The starting design was a 91-residue minibinder of helices and four strands, modelled against a Tsi6 domain-containing protein from Nitrospirillum.

Target sequence: MSDDDDVHEGVIVPDLIRDALARCRRLREQWPDIATFASVHRQLDYLLKVATDPVADRSRLTDIVIGVQAAREVETIDPDLADLLHTINAWANAWAERLATLK

Starting design: MSLKEEVKEKSIKSIKKFLKENKERLDDFLKENVDNLDIELLKEEQKEKGNFIYFEFVFAVKNKKGKEFFVLSEAEVDKKTKKLRKIKFLV

Predicted complex (target, then binder):
């Protein structure tokens, strides 16, 4: 049908991760004593490498907890960053599941 | 042709279109062969929620050098009309 409203929403994961890193850097400047933001930053650095390097070490994808950190400690401070972290964590989980089935 | 196969084919078409339209935003190994990417369905799940059927796909996308990455997609289909309403995907 010609008026079918197909909405195609593609997201480029490295761009999401870069946006999250930029927000996380600002939070670290504002609250340098909150260890969670440093932890999130390190995990995002790893995930960016996974997303951009086809030979990156993917064995640590199961260690990613940024979704939990988003819900517990980020959502009340920067809800936009929390949304990014949830999306990125879902992506990381899907990769981890796929890699486990490839063995 | 089954509903799943129709949705799969439309999802692959949409992913290819998105990659071609956004070539300059892609990482280097994808850019080289955006027109020649081999896309294969690796995993599928089907869920129903309310008036919609959701097809959740994992696609492998391979360039000519054999390097691959994965695209996760979700297609929402109206249960009554069987029409595809939207596709969301992560590249």

The binder's fourth strand lay alongside a short target strand, with Ile87, Phe89 and Val91 forming backbone hydrogen bonds to the stretch from target Val7 to Val13. Its first helix covered the same stretch. Its third strand rested on the target helix bearing Ala94, Trp95 and Arg98, and binder Phe29 and Lys67 met target Pro54.

None of these designs was made or assayed, and all structures and effects on binding are predictions. Each step applied one or two substitutions to the parent, the best design up to that point.

The first step combined Leu42Gln and Lys86Glu. Leu42 had packed against target Arg98, and Lys86 against target Val7. By the model, the variant was less likely to bind, and it was dropped. It could not be placed reliably on the target. Losing a nonpolar contact may have mattered, as may adding negative charge near the target's acidic N-terminus, but the effects could not be separated.

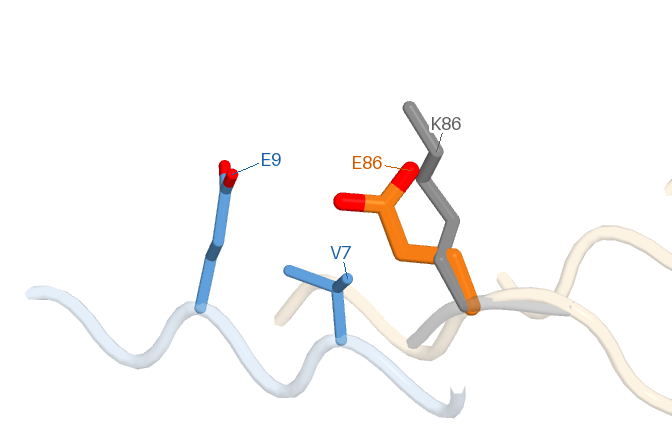
Lys86Glu near target Val7 and Glu9, overlaid on the parent's pose, with the old side chain gray, the new one orange and target residues blue. Only one of the repeated predictions is pictured each time, with dashes for its possible hydrogen bonds; the description keeps to bonds found in a majority of the models.

The next step paired Arg25Leu with Ile87Met. Arg25 had formed a salt bridge with target Asp15 and leaned on Ile12, while Ile87 had bonded to the target backbone at Val7 and Glu9 and touched His8. The model rated this design less likely to bind, and the parent stayed. Its pose was uncertain. Leucine cannot form a salt bridge, which is one possible cause, although the flexible methionine may also have contributed.

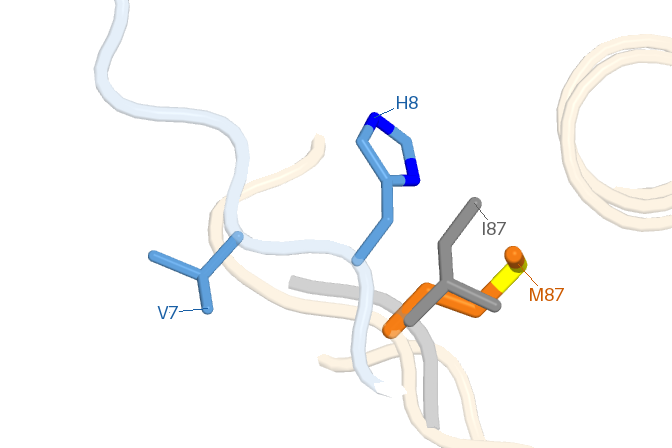
Ile87Met beside target Val7 and His8, overlaid on the parent's pose.

Leu90Pro altered a fourth-strand residue that had packed against target Val11 and Trp91. The predicted likelihood of binding fell, and the substitution was discarded. No dependable pose emerged. Proline lacks an amide hydrogen and restricts the backbone, so it probably distorted the strand between two residues that paired with the target.

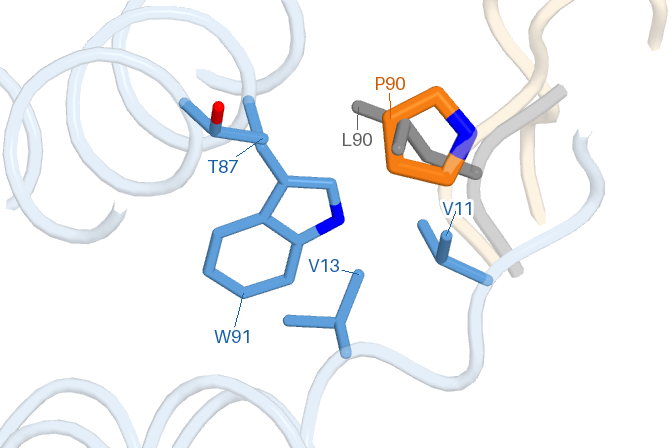
Leu90Pro with target Val11, Val13, Thr87 and Trp91.

Ser14Thr and Val91Tyr came together. Ser14, in the first helix, had touched and hydrogen-bonded to target His8, and Val91 had made backbone bonds to target Val11 and Val13. This variant was less likely to bind, by the model, and was not kept. Its placement was unresolved. Branched threonine may have fitted the helix poorly, or bulky tyrosine may have unsettled the end of the strand.

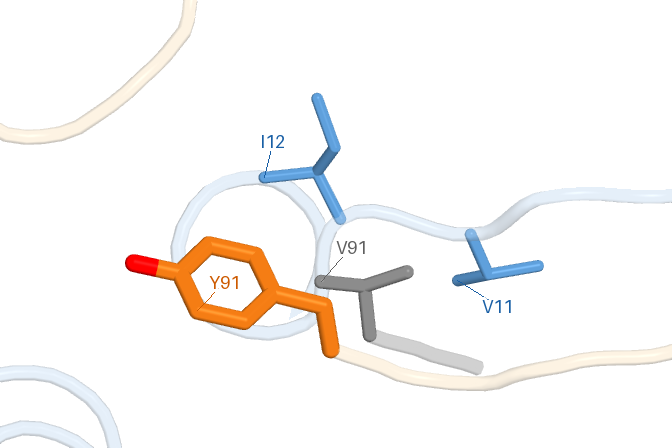
Val91Tyr beside target Val11 and Ile12.

Phe70Ile replaced a third-strand aromatic ring that had lain against target Trp95 and Arg98. The model found the design far more likely to bind, and it became the parent. Ile70 kept both contacts, while binder Glu68 gained packing on target Trp95 and binder Leu72 on target Ala90. Isoleucine is smaller and well suited to strands, and it probably let the sheet settle more closely on the target helix.

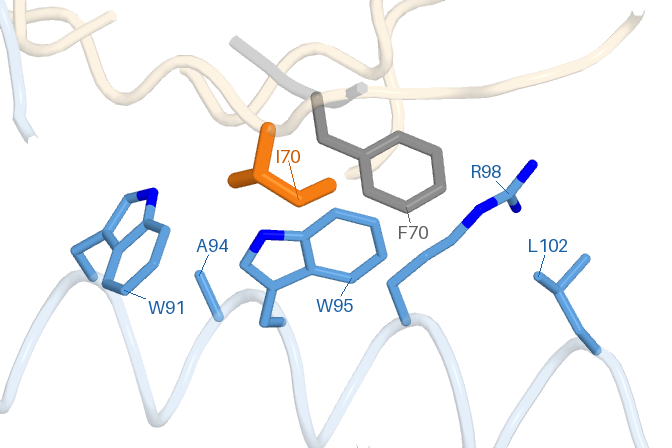
Phe70Ile among target Trp91, Ala94, Trp95, Arg98 and Leu102.

The following step introduced Val58Leu and Val91Trp. Val58, in the second strand, had only grazed target Ala94, and Val91 had been bonded to the target backbone at Val11 and Val13. Binding became far less likely in the model, so both were rejected. Leu58 packed on Ala94 and Trp91 of the binder kept the backbone bonds. Binder Ile70 gained contact with the target's Trp91, but binder Leu72 left target Ala90. These shifts hardly explained so large a fall, though both substitutions traded a strand-favoring valine for something bulkier.

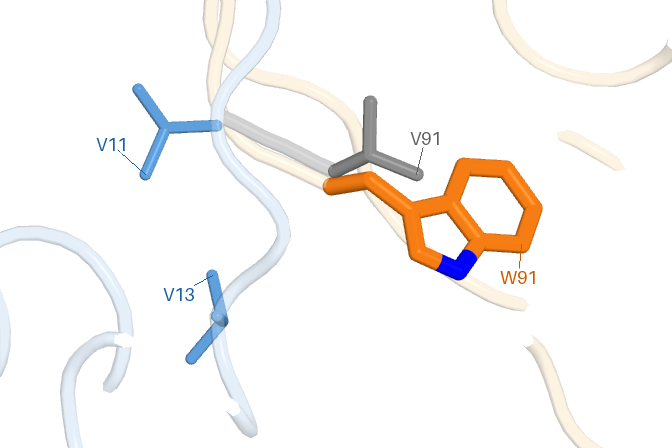
Val91Trp beside target Val11 and Val13.

Phe29Tyr added a hydroxyl to a second-helix ring that had rested on target Pro54. By the model, the design was about as likely to bind as the parent, which was retained. Tyr29 kept that contact, touched target Thr52 and hydrogen-bonded to the backbone of target Ala51. The new bond may only have repaid the cost of taking the hydroxyl out of water.

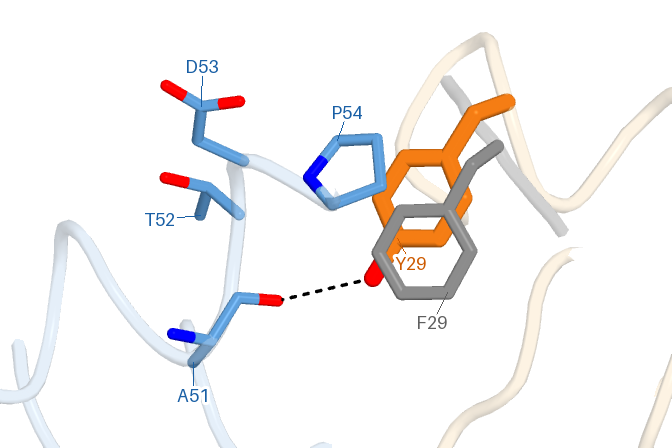
Phe29Tyr with target Ala51, Thr52, Asp53 and Pro54.

Phe18Asn was then combined with Ala60Tyr. Phe18, in the first helix, had covered target Gly10 and Ile12, whereas Ala60, in the second strand, had scarcely reached target Arg98. The pair made binding less likely in the model and was set aside. Asn18 made only faint contact with the target strand. Tyr60 packed on Arg98, but binder Glu68 lost its salt bridge to that arginine, binder Ile70 moved from it toward target Trp91 and Ala94, and binder Leu72 left Ala94. Both lost nonpolar cover and crowding around Arg98 were plausible causes.

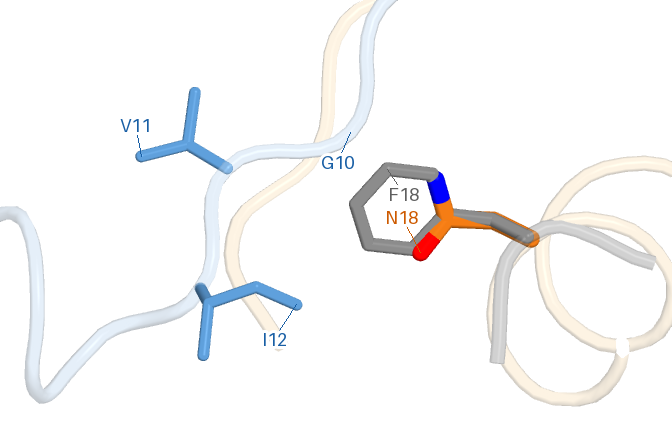
Phe18Asn over target Gly10, Val11 and Ile12.

Another step joined Phe69Tyr and Ile87Leu. Phe69, in the third strand, had brushed target Ala51 and Trp95, and Ile87 had bonded to the target backbone at Val7 and Glu9. The result was more likely to bind, by the model, and became the parent. Tyr69 packed against target Ala51, Trp91 and Trp95, while Leu87 kept the backbone bonds and packed on target His8. Binder Ile70 gained a backbone hydrogen bond to target Trp91 and contact with Ala94, and binder Asp27 formed a salt bridge with target Arg18. Packing of binder Ser14 on His8 and binder Glu68 on Trp95 was lost. A better-seated third strand seemed a likely explanation, although this step alone could not divide the credit.

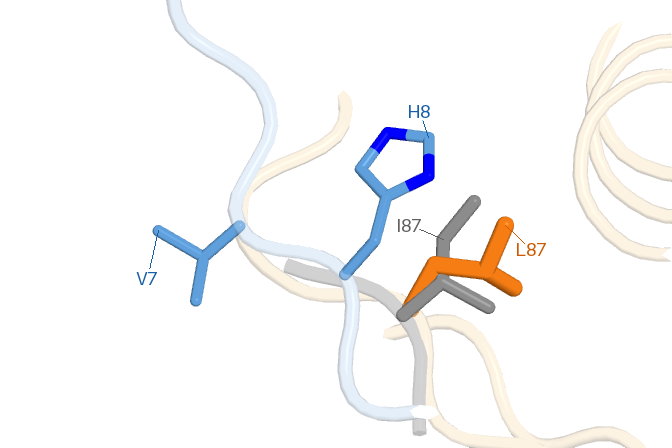
Ile87Leu beside target Val7 and His8.

Leu90Val shortened a side chain that, in this parent, had packed on target Val11 and Thr87. The model judged the variant less likely to bind, and leucine stayed. Val90 kept both contacts and binder Ile70 gained packing on target Trp91, but binder Tyr69 left target Ala51, and binder Asp27 left target Arg18 and Thr52. Since valine suits strands, the likelier fault was its shorter reach, which may have shifted the binder's seating.

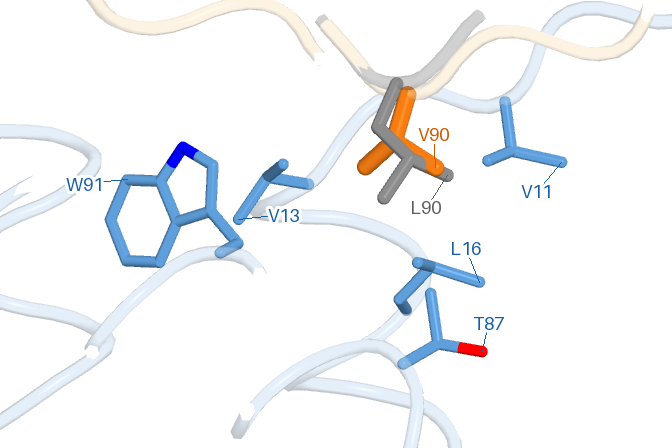
Leu90Val among target Val11, Val13, Leu16, Thr87 and Trp91.

Phe18Leu and Lys88Gly were tested as a pair. Phe18 had lain over target Gly10 and Ile12, and Lys88, in the fourth strand, against target Glu9. By the model, this design was far less likely to bind, and it was abandoned. Leu18 reached only Gly10, and Gly88 hardly met Glu9. Binder Asn22 picked up contact with Ile12, but binder Arg25 lost it and binder Phe89 left Gly10. The smaller residue at 18 probably covered the target strand less well, while glycine may have loosened the binder strand paired with it.

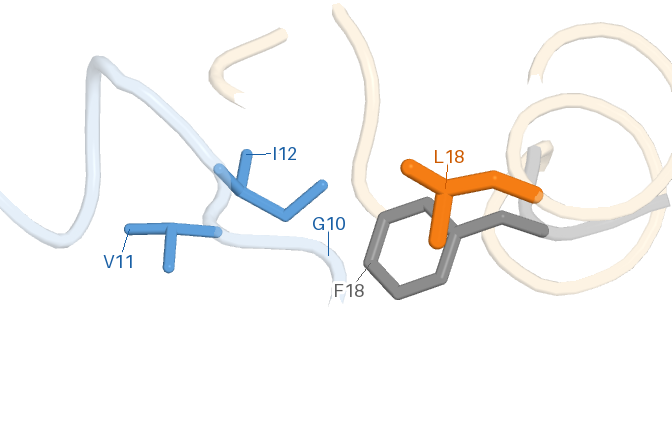
Phe18Leu over target Gly10, Val11 and Ile12.

Asp27Asn removed the charge from a loop residue that had formed a salt bridge with target Arg18 and packed on Thr52. The modelled likelihood of binding was essentially unchanged, and the parent stood. Asn27 only skimmed target Pro14, Ala51 and Thr52. Binder Glu68 gained packing on target Arg98, and binder Ile70 left target Ala94. The salt bridge apparently contributed little, as is common for charge pairs exposed to water.

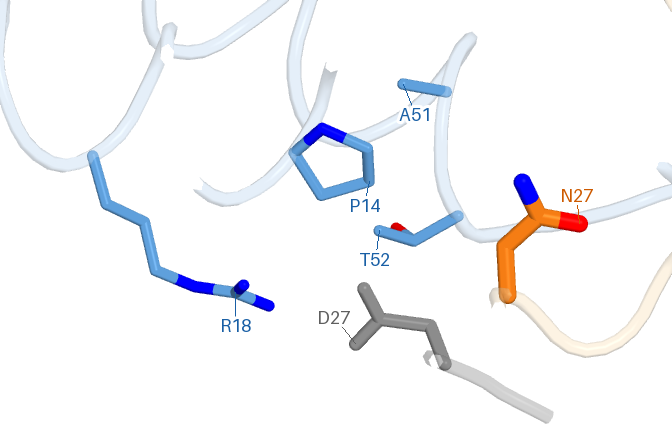
Asp27Asn with target Pro14, Arg18, Ala51 and Thr52.

Ser14Pro changed a first-helix residue that by then made only slight contact with target His8. The variant was less likely to bind in the model and was not carried forward. Pro14 of the binder packed on His8, and binder Arg85 gained a backbone bond to target Val7. However, binder Tyr69 lost its packing on target Ala51 and Trp95, and the salt bridge from binder Asp27 disappeared. Proline may have bent the helix and disturbed contacts well beyond its own site.

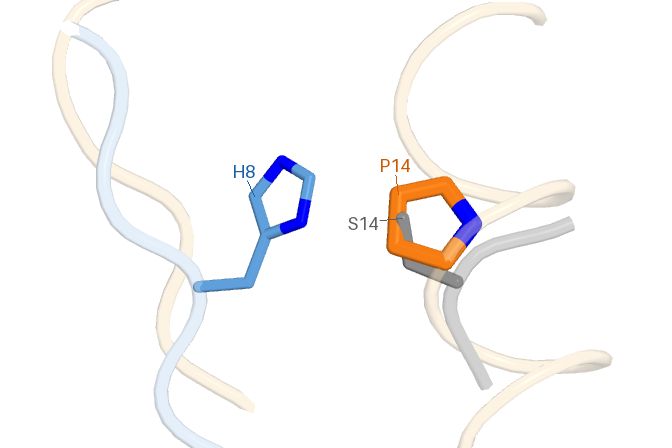
Ser14Pro beside target His8.

Ile70Phe, a return to the starting residue, was paired with Leu87Val. Ile70 had made a backbone bond to target Trp91 and packed on Ala94, Trp95 and Arg98, while Leu87 had bonded to target Val7 and Glu9 and touched His8. The model made binding far less likely, and neither was kept. It gave no trustworthy pose. This agreed with the earlier preference for isoleucine at 70, though Val87 may have added to the loss.

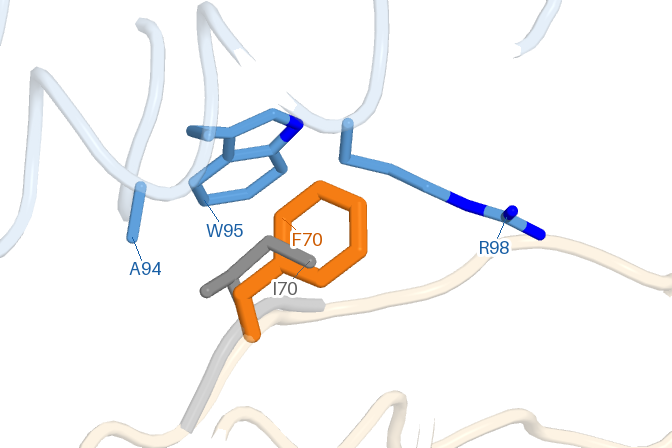
Ile70Phe near target Ala94, Trp95 and Arg98, overlaid on the parent's pose.

Tyr69Phe took the hydroxyl off the ring that had packed against target Ala51, Trp91 and Trp95. By the model, the design was less likely to bind, so tyrosine remained. Phe69 kept only a marginal contact with Trp95, and binder Ile70 lost its backbone bond to Trp91 and its packing on target Ala94. Because Leu87 was still present, this showed that Tyr69 carried a predicted benefit of its own. Its hydroxyl probably helped position the ring, although no hydrogen bond from it to the target was evident.

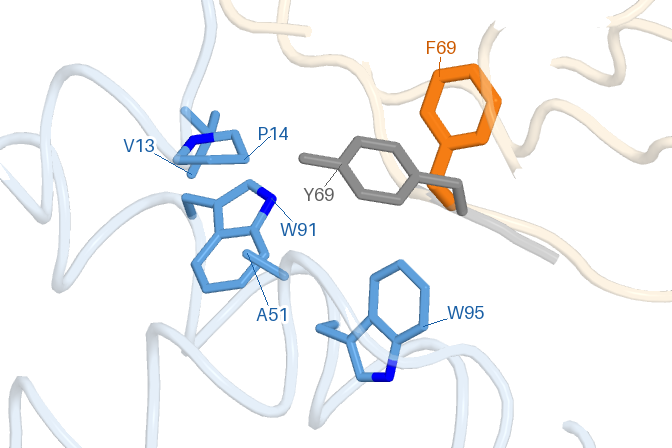
Tyr69Phe among target Val13, Pro14, Ala51, Trp91 and Trp95.

Lys67Gln and Val71Ala both lay in the third strand. Lys67 had packed on target Pro54, whereas Val71 had no consistent contact with the target. This design was more likely to bind, by the model, and replaced the parent. Gln67 stayed on Pro54 and Ala71 remained out of contact. Binder Lys10 gained packing on target Asp3, and binder Ile70 left target Ala94. These small changes did not explain the gain, and neither substitution could be credited alone.

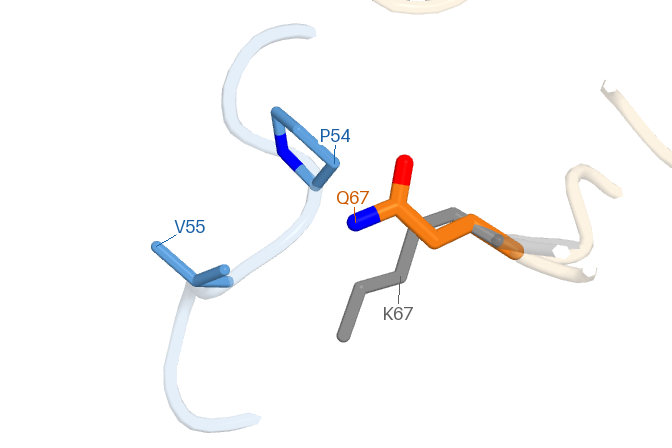
Lys67Gln beside target Pro54 and Val55.

That design was the best overall, carrying Lys67Gln, Phe69Tyr, Phe70Ile, Val71Ala and Ile87Leu. Its interface was predicted with confidence, and by the model it was far more likely to bind than the starting design.

Final design: MSLKEEVKEKSIKSIKKFLKENKERLDDFLKENVDNLDIELLKEEQKEKGNFIYFEFVFAVKNKKGQEYIALSEAEVDKKTKKLRKLKFLV

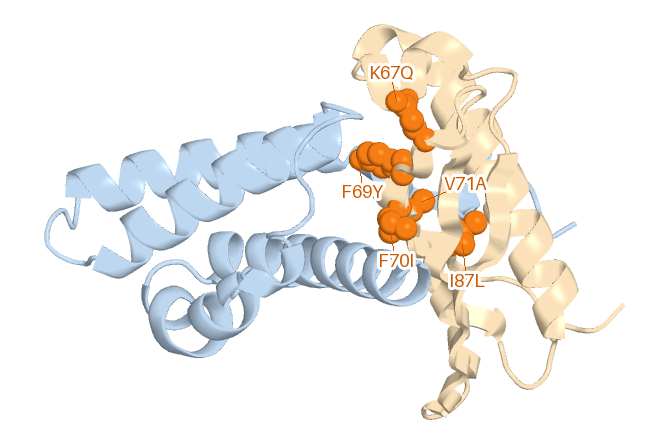
The final complex, with the target pale blue, the binder pale orange and side chains that differ from the start as orange spheres.

The predictions favored a binder that held two parts of this target at once. Along target Val7 to Val13, they favored a regular strand pairing through binder positions 87, 89 and 91, with leucine at 90 against target Val11 and Thr87. Phe18 and Arg25 of the binder covered that stretch, and Val91 closed the strand, although replacements for these three were tested only in pairs. At the target helix bearing Trp91, Trp95 and Arg98, the clearest preferences were a compact, branched isoleucine at binder position 70 and a tyrosine at 69 that also reached target Ala51. Polar contacts at the edge mattered less, since neither removing the salt bridge at binder position 27 nor adding a hydrogen bond at 29 made an appreciable difference. The predictions argued against proline at binder positions 14 and 90, valine at 90 and phenylalanine at 69 or 70. Less certainly, they also disfavored glycine at 88, smaller side chains at 18 and large aromatic ones at 91.